Interviewer: The target is the response regulator MprA from Rosistilla.

Target sequence: MKLTKPNLLITDDDRAFRETLRSVLDRFDFEMYLAEDGEEALEIISRHQVHLALFDVHMPRLSGLEALTRMRASGLSLPCILMSAALDEAICDAASKLEDVSVIPKPLKIREISSVVTHLLAKRYGWQAESPAVDRPE

Starting binder: DEVVDYFRALADFYPFDDEEIEEVLKKEQKKLVKKAGFSDEEFEEIWDKFFEYIEKGEVEEFLEYLKKKLQ

This is the structural model for those sequences.
């Protein structure tokens, strides 16, 4: 089955960051869900098919790493990206024990986050982003 | 303040290495700044100041400049 419109979930307790990241990714034909904490993220995943989830590591109540750990324990294997302004060895070590998890430091480079997202979707689902029309003479 | 929060978020994507996305983000930020009562010309000055400060790693200094402008 070929995926045509990926469903993404962006989880971050900072509304401005969450909405800005959506705008960065809006050039792709994604359906995007937004969550402000890990528990809301898990609820969205329980009710909707999510193909890729992005989590900030540092959130109140349920961290991105804790949410991801719960997802894997419940048998959900979708690819995930952990984002952190304060990466350390412990976060990287914990993430390395989980399948299909990428870690990206903040600040996010636009090309880097775009590339990681499109790569994971291609690898897992065979999805291809449409080429931009930037070099067409029209 | 909403304007300040969104400029802080923009700093988390610097350097803007994609011109199309930078234009989208600028347009969105312009709407917020104009809602706060600034003209198009004043927005362009604030936008230029943002880059002036952020290129020197002075995000917090820019936010203080911005907070004074919003008073």
């Amino acid at each position: 089955m070929k995926l045509t419109k990926p469903n993404l979930l962006i989880t971050d307790d900072d509304r401005a960051f969450r909405e800005t990241l959506r705008s960065v990714l809006d050039r792709f034909d994604f359906e995007m869900y937004l969550a402000e904490d890990g528990e809301e993220a898990l609820e969205i995943i329980s009710r909707h098919q999510v193909h890729l989830a992005l989590f900030d590591v540092h959130m109140p109540r349920l961290s991105g790493l804790e949410a991801l750990t719960r997802m894997r324990a419940s048998g959900l294997s979708l690819p995930c990206i952990l984002m952190s302004a304060a990466l350390d060895e412990a976060i990287c070590d914990a993430a390395s024990k989980l399948e299909d998890v990428s870690v990206i430091p903040k600040p996010l480079k636009i090309r880097e986050i775009s590339s990681v997202v499109t790569h994971l979707l291609a690898k897992r689902y065979g999805w291809q982003a449409e080429s931009p029309a930037v070099d067409r003479p029209e | 303040d909403e304007v300040v929060d969104y400029f802080r978020a923009l700093a988390d994507f610097y350097p803007f290495d994609d011109e199309e996305i930078e234009e989208v983000l600028k347009k969105e930020q312009k709407k917020l700044v104009k809602k706060a009562g600034f003209s198009d010309e004043e927005f362009e000055e604030i936008w230029d100041k943002f880059f002036e400060y952020i290129e020197k790693g002075e995000v917090e200094e820019f936010l203080e400049y911005l907070k004074k402008k919003l008073q």

Designer: Every structure and outcome here is predicted by computer, and no binding has been measured.

Interviewer: The first variant combines D5N and F16N. Binder D5 grazes target A16, and binder F16 grazes target I110. What happens?

Designer: Predicted affinity decreases. N5 still grazes A16 and N16 actually rests more closely on I110, so the contacts don't explain the loss.

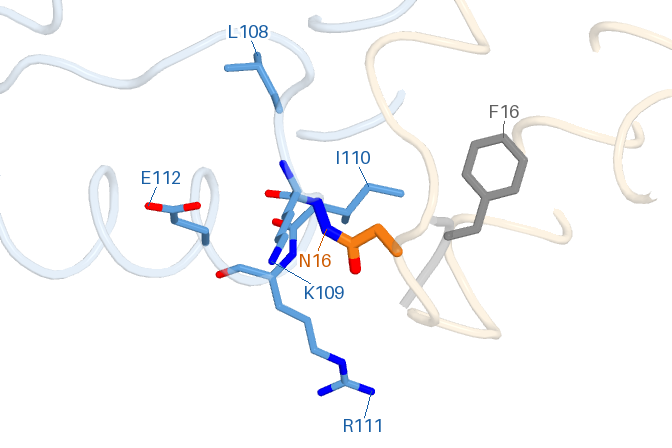
F16N near target I110 and R111, with the old side chain gray, the new one orange and target residues blue. The close-ups each come from a single predicted structure, whose polar contacts are dashed; the text goes by what most predictions agree on, which may be fewer bonds.

Interviewer: What about F13E with E28T? Binder F13, in helix 1, sits against target F17, T20, L21, V24 and L108, while binder E28 hydrogen-bonds to target S23.

Designer: Predicted affinity decreases sharply, and no reliable binding mode emerges. Putting a charge into that greasy patch is probably costly, though E28T may contribute.

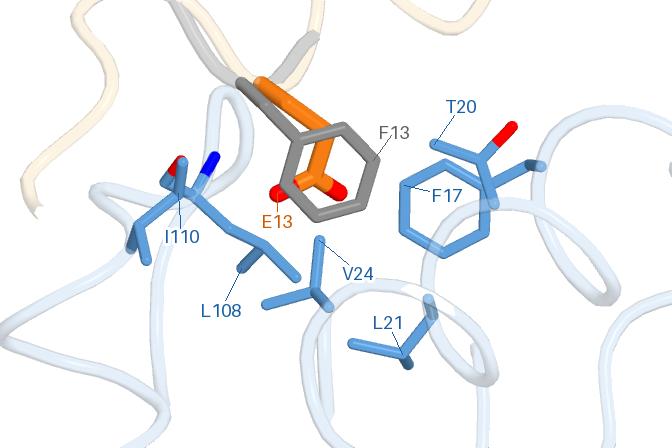
F13E laid onto the earlier design's pose, among target F17, T20, L21, V24 and L108.

Interviewer: Suppose that phenylalanine becomes leucine, F13L, alongside A11F, where the binder's alanine just brushes target P107?

Designer: There is a large decrease in predicted affinity. F11 only brushes P107 too. L13 reaches target I110 but loses L21 and V24, the binder's loop loosens from target I110 and R111, and binder D12 nears the like-charged target D14. Leucine may fill the patch too poorly to keep the binder seated.

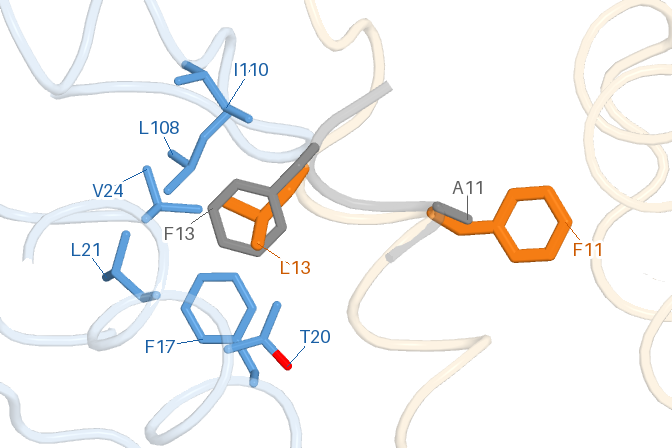
F13L and A11F, with target F17, T20, L21, V24, L108 and I110.

Interviewer: And D17G with I21F? Binder D17, in that loop, lies against target R111 and hydrogen-bonds with it. Binder I21, in helix 2, contacts target V24, R27 and I110.

Designer: Predicted affinity decreases greatly. G17 hardly reaches R111, F21 loses V24, and binder D18 and E28 let go of target I110 and S23. Glycine has no side chain to accept a hydrogen bond, and the ring may be too bulky; either could be responsible.

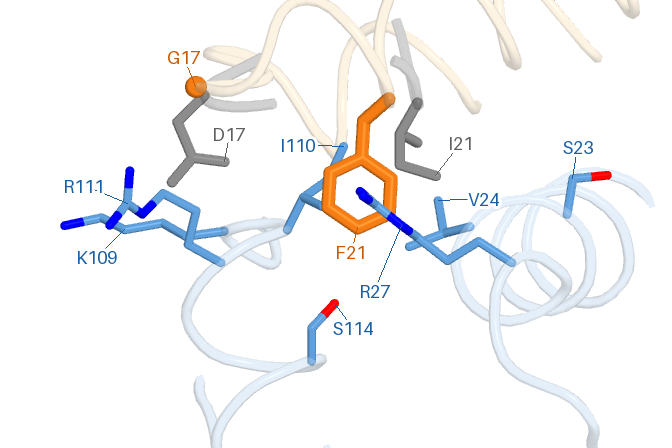
I21F and D17G beside target V24, R27, I110 and R111.

Interviewer: F13L returns at the hydrophobic patch, now with L25K. Binder L25 leans on target V24.

Designer: Again predicted affinity decreases steeply, this time without a trustworthy pose. Both substitutions plausibly weaken the nonpolar cover over target V24.

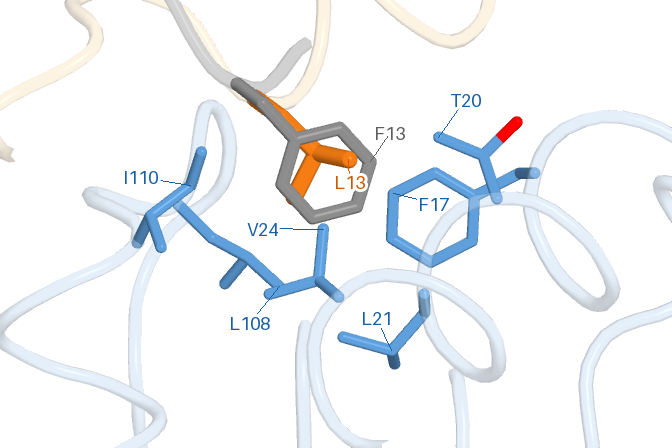
F13L with target F17, T20, L21, V24 and L108.

Interviewer: How do D12V and D17W fare? Binder D12 rests on target F17 and shares a backbone hydrogen bond with target L108, and binder D17 holds target R111.

Designer: Predicted affinity decreases heavily, and the binder's placement is uncertain. Valine is a poor helix former and tryptophan cannot mimic aspartate's hydrogen bonding, so both are suspects.

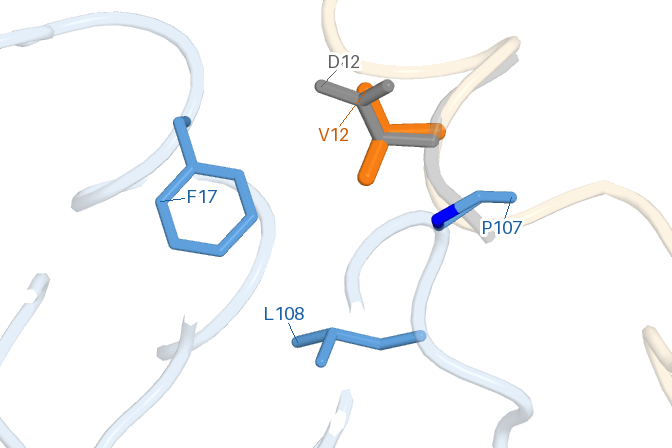
D12V near target F17, P107 and L108.

Interviewer: Take D17W, opposite target R111, with D18F instead. Binder D18 forms a salt bridge with target R27 and touches target I110.

Designer: The decrease in predicted affinity is large, with no dependable pose. Two acids facing target arginines become bulky rings, which probably sacrifices the loop's polar anchoring.

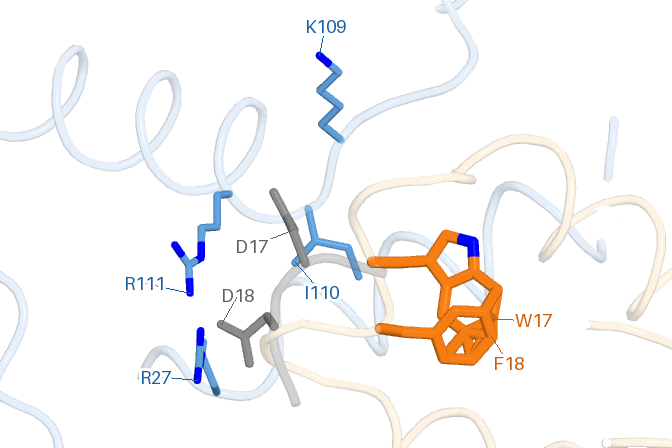
D17W and D18F laid onto the earlier design's pose, by target R27, I110 and R111.

Interviewer: What of A9G and E20R? Binder A9 nestles against target A16, and binder E20 makes another salt bridge to target R27.

Designer: Predicted affinity decreases sharply, leaving no credible arrangement. Glycine removes a small contact and may loosen helix 1, but the accompanying charge reversal prevents a firm attribution.

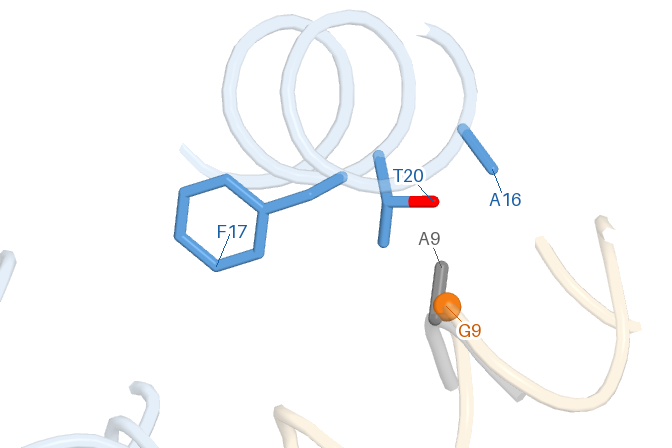
A9G facing target A16, F17 and T20.

Interviewer: F13W puts a larger ring on the hydrophobic patch, and A11V replaces the alanine skimming target P107. What follows?

Designer: A large decrease in predicted affinity. V11 makes no lasting contact, while W13 keeps the phenylalanine's partners and adds target K109, I110 and I113. The contacts don't account for this, and touching more residues evidently needn't mean fitting better.

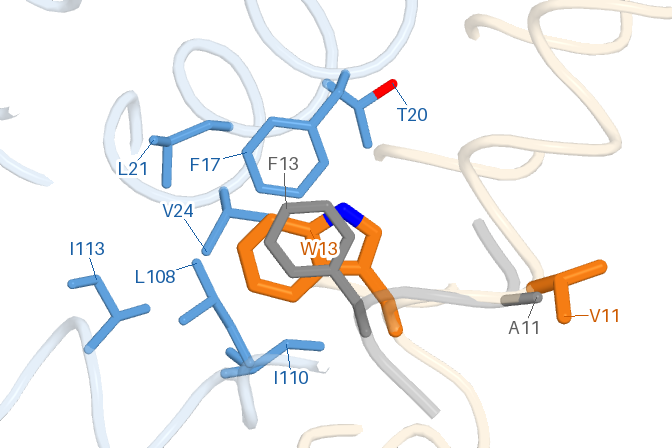
F13W and A11V, with target F17, L21, L108, I110 and I113.

Interviewer: And F13W with I21W, where both original binder residues touch target V24?

Designer: Predicted affinity decreases greatly, and no pose is convincing. Two tryptophans may overcrowd this stretch of the interface.

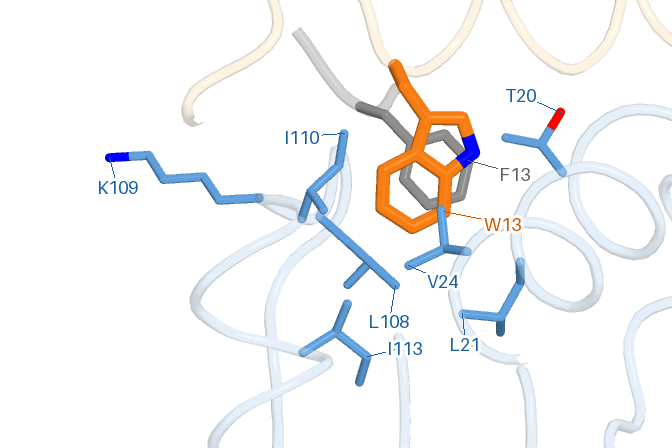
F13W among target L21, V24, L108, I110 and I113.

Interviewer: Next, D12E alters the binder residue against target F17 and L108, and E20R again replaces a partner of target R27.

Designer: Predicted affinity is essentially unchanged. E12 keeps both contacts, while R20 gives up the salt bridge and only skims target V134 and D135. That bridge looks dispensable, which casts more suspicion on A9G in the earlier pair.

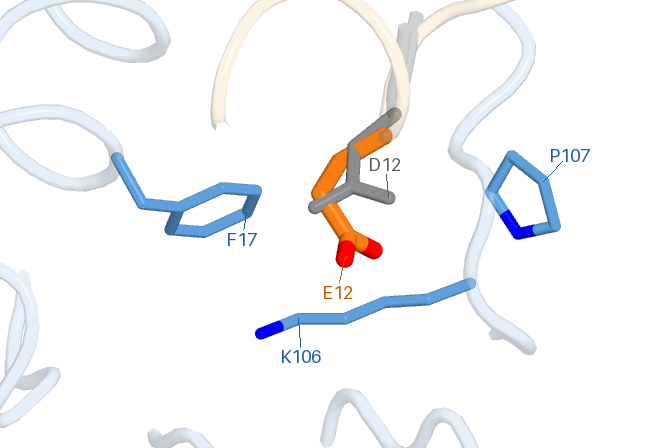
D12E near target F17, K106 and P107.

Interviewer: What about Y6L with F13V? Binder Y6 lies on target A16 and hydrogen-bonds to target E19, and binder F13 covers the hydrophobic patch.

Designer: Predicted affinity decreases steeply, without a reliable pose. Valine is probably too short for the patch, and leucine lacks tyrosine's hydroxyl, so helix 1 may lose two holds at once.

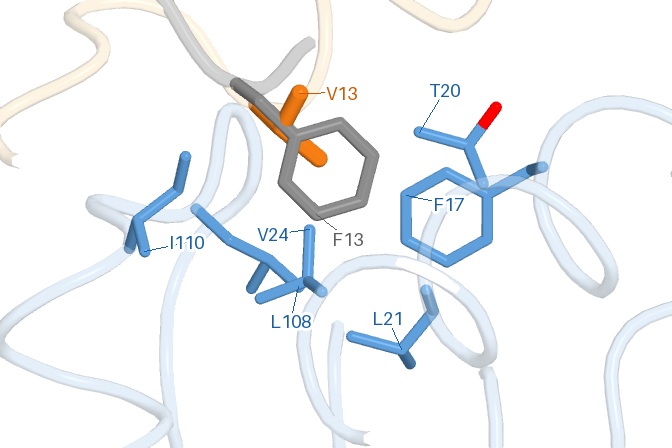
F13V with target F17, T20, L21, V24 and L108.

Interviewer: Consider Y14Q and I21V. Binder Y14 grazes target P107, and binder I21 meets target V24, R27 and I110.

Designer: Predicted affinity increases, and this variant becomes the baseline. V21 keeps all three contacts, Q14 brushes target P107 and L108, and binder D17 now lies against target I110. Smaller side chains may let the loop settle closer, though neither substitution can claim the credit alone.

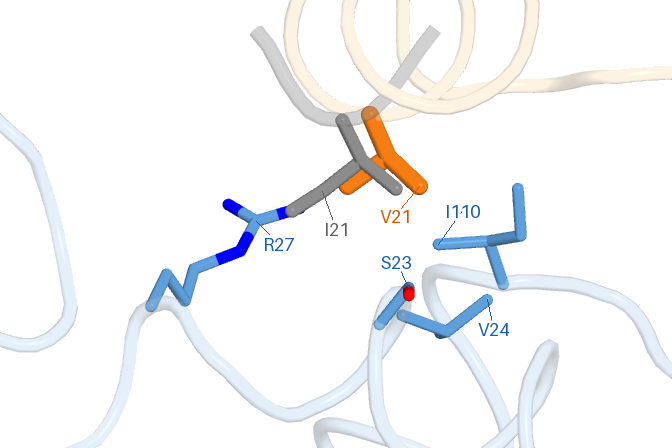
I21V beside target S23, V24, R27 and I110.

Interviewer: On that baseline, what do F13G and E28T do? Binder F13 now also touches target I110, and binder E28 still bonds to target S23.

Designer: They decrease predicted affinity greatly, and the pose becomes unreliable. Glycine would leave the hydrophobic patch bare, and threonine may not reach S23.

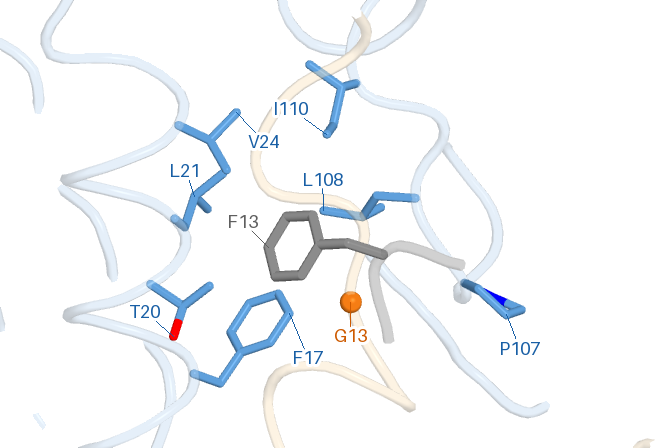
F13G laid onto the earlier design's pose, with target F17, L21, V24, L108 and I110.

Interviewer: And D12Q with V59L? Binder D12 contacts target F17 and L108, whereas binder V59, in helix 4, has no regular target partner.

Designer: Predicted affinity increases, so both join the baseline. Q12 keeps the same contacts and L59 makes none, leaving no visible explanation. Removing a negative charge near target D14 might help, as might better packing within the binder.

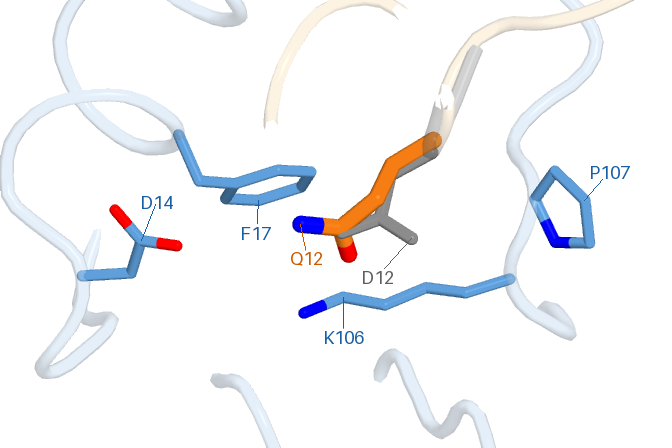
D12Q near target D14, F17, K106 and P107.

Interviewer: Now D5E and D17V. Binder D5 grazes target A16, and binder D17 rests on target I110 and R111, hydrogen-bonding to the backbone of both.

Designer: Predicted affinity decreases sharply. E5 still grazes A16, but V17 loses the hydrogen bonds and scarcely reaches R111. Binder Q14 gains contacts with target P107, L108 and K109, apparently without compensating. The missing aspartate is the likelier cause.

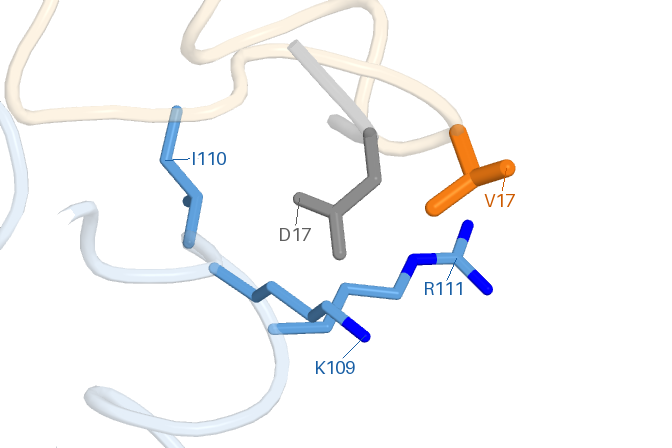
D17V beside target K109, I110 and R111.

Interviewer: What about K27R and L66V, at binder positions with no steady target contact?

Designer: Predicted affinity holds about level, and the baseline stays. Neither new residue engages the target, which probably explains the tolerance.

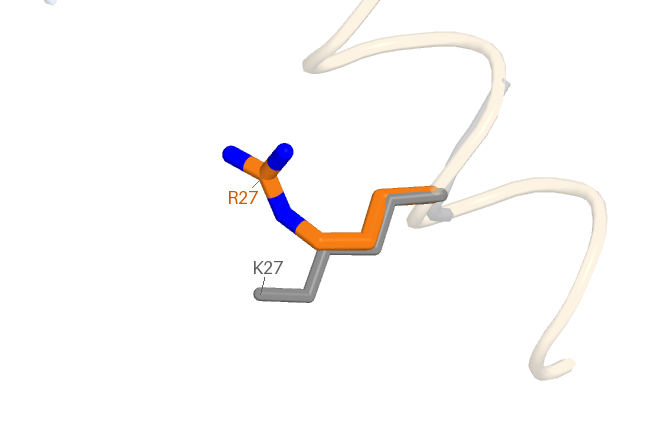
K27R, with no target residue close enough to be drawn.

Interviewer: And E20P with E55A? Binder E20 now only brushes target R27, and binder E55 has no lasting partner on the target.

Designer: There is little change in predicted affinity, so neither is kept. P20 and A55 both stay clear of the target, again suggesting that position 20 contributes little.

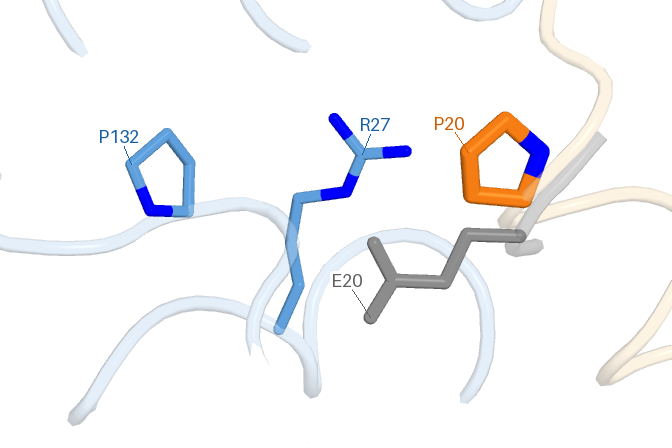
E20P with target R27 and P132.

Interviewer: What happens with V24K and K27R? Neither of these binder residues consistently touches the target.

Designer: Predicted affinity stays about the same, and the baseline is retained. R27 remains unengaged, while binder K24 gains a salt bridge to target D26 and a hydrogen bond to target S23's backbone. Such exposed pairings may barely repay the cost of displacing water.

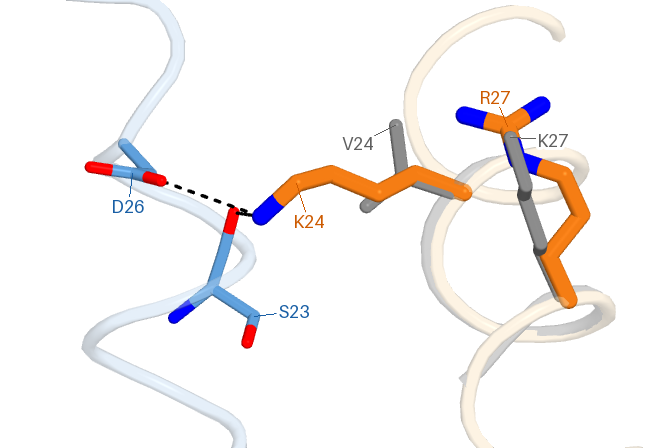
V24K and K27R near target S23 and D26.

Interviewer: Which design comes out best overall?

Designer: The one carrying D12Q, Y14Q, I21V and V59L, with higher predicted affinity than the start and a confidently modelled interface.

Its sequence: DEVVDYFRALAQFQPFDDEEVEEVLKKEQKKLVKKAGFSDEEFEEIWDKFFEYIEKGELEEFLEYLKKKLQ

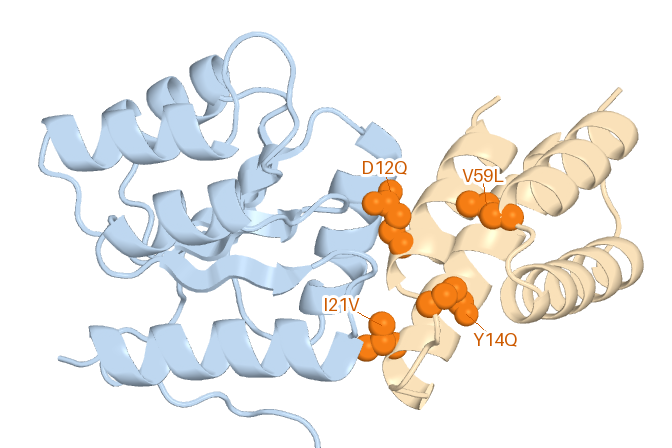
The whole final complex, target pale blue and binder pale orange, with side chains that differ from the start as orange spheres.

Interviewer: So what does this target want from a binder?

Designer: The predictions favor phenylalanine at binder position 13, covering target F17, T20, L21, V24, L108 and I110, and aspartate at 17, bonding to the backbone of target I110 and R111. Every variant replacing either has far lower predicted affinity, although each carries a second substitution.

Around them, the predictions favor compact valine at binder 21 and leucine at 25 against target V24, with binder D18 pairing with target R27 and binder E28 with target S23. Helix 1 keeps Y6 and A9 against target A16, and the best design has neutral glutamines at 12 and 14. Binder position 20 seems forgiving, and an extra salt bridge from 24 brings no clear predicted gain. The things to avoid are shrinking, enlarging or charging position 13, stripping the loop of its acids, and putting bulky rings at 21.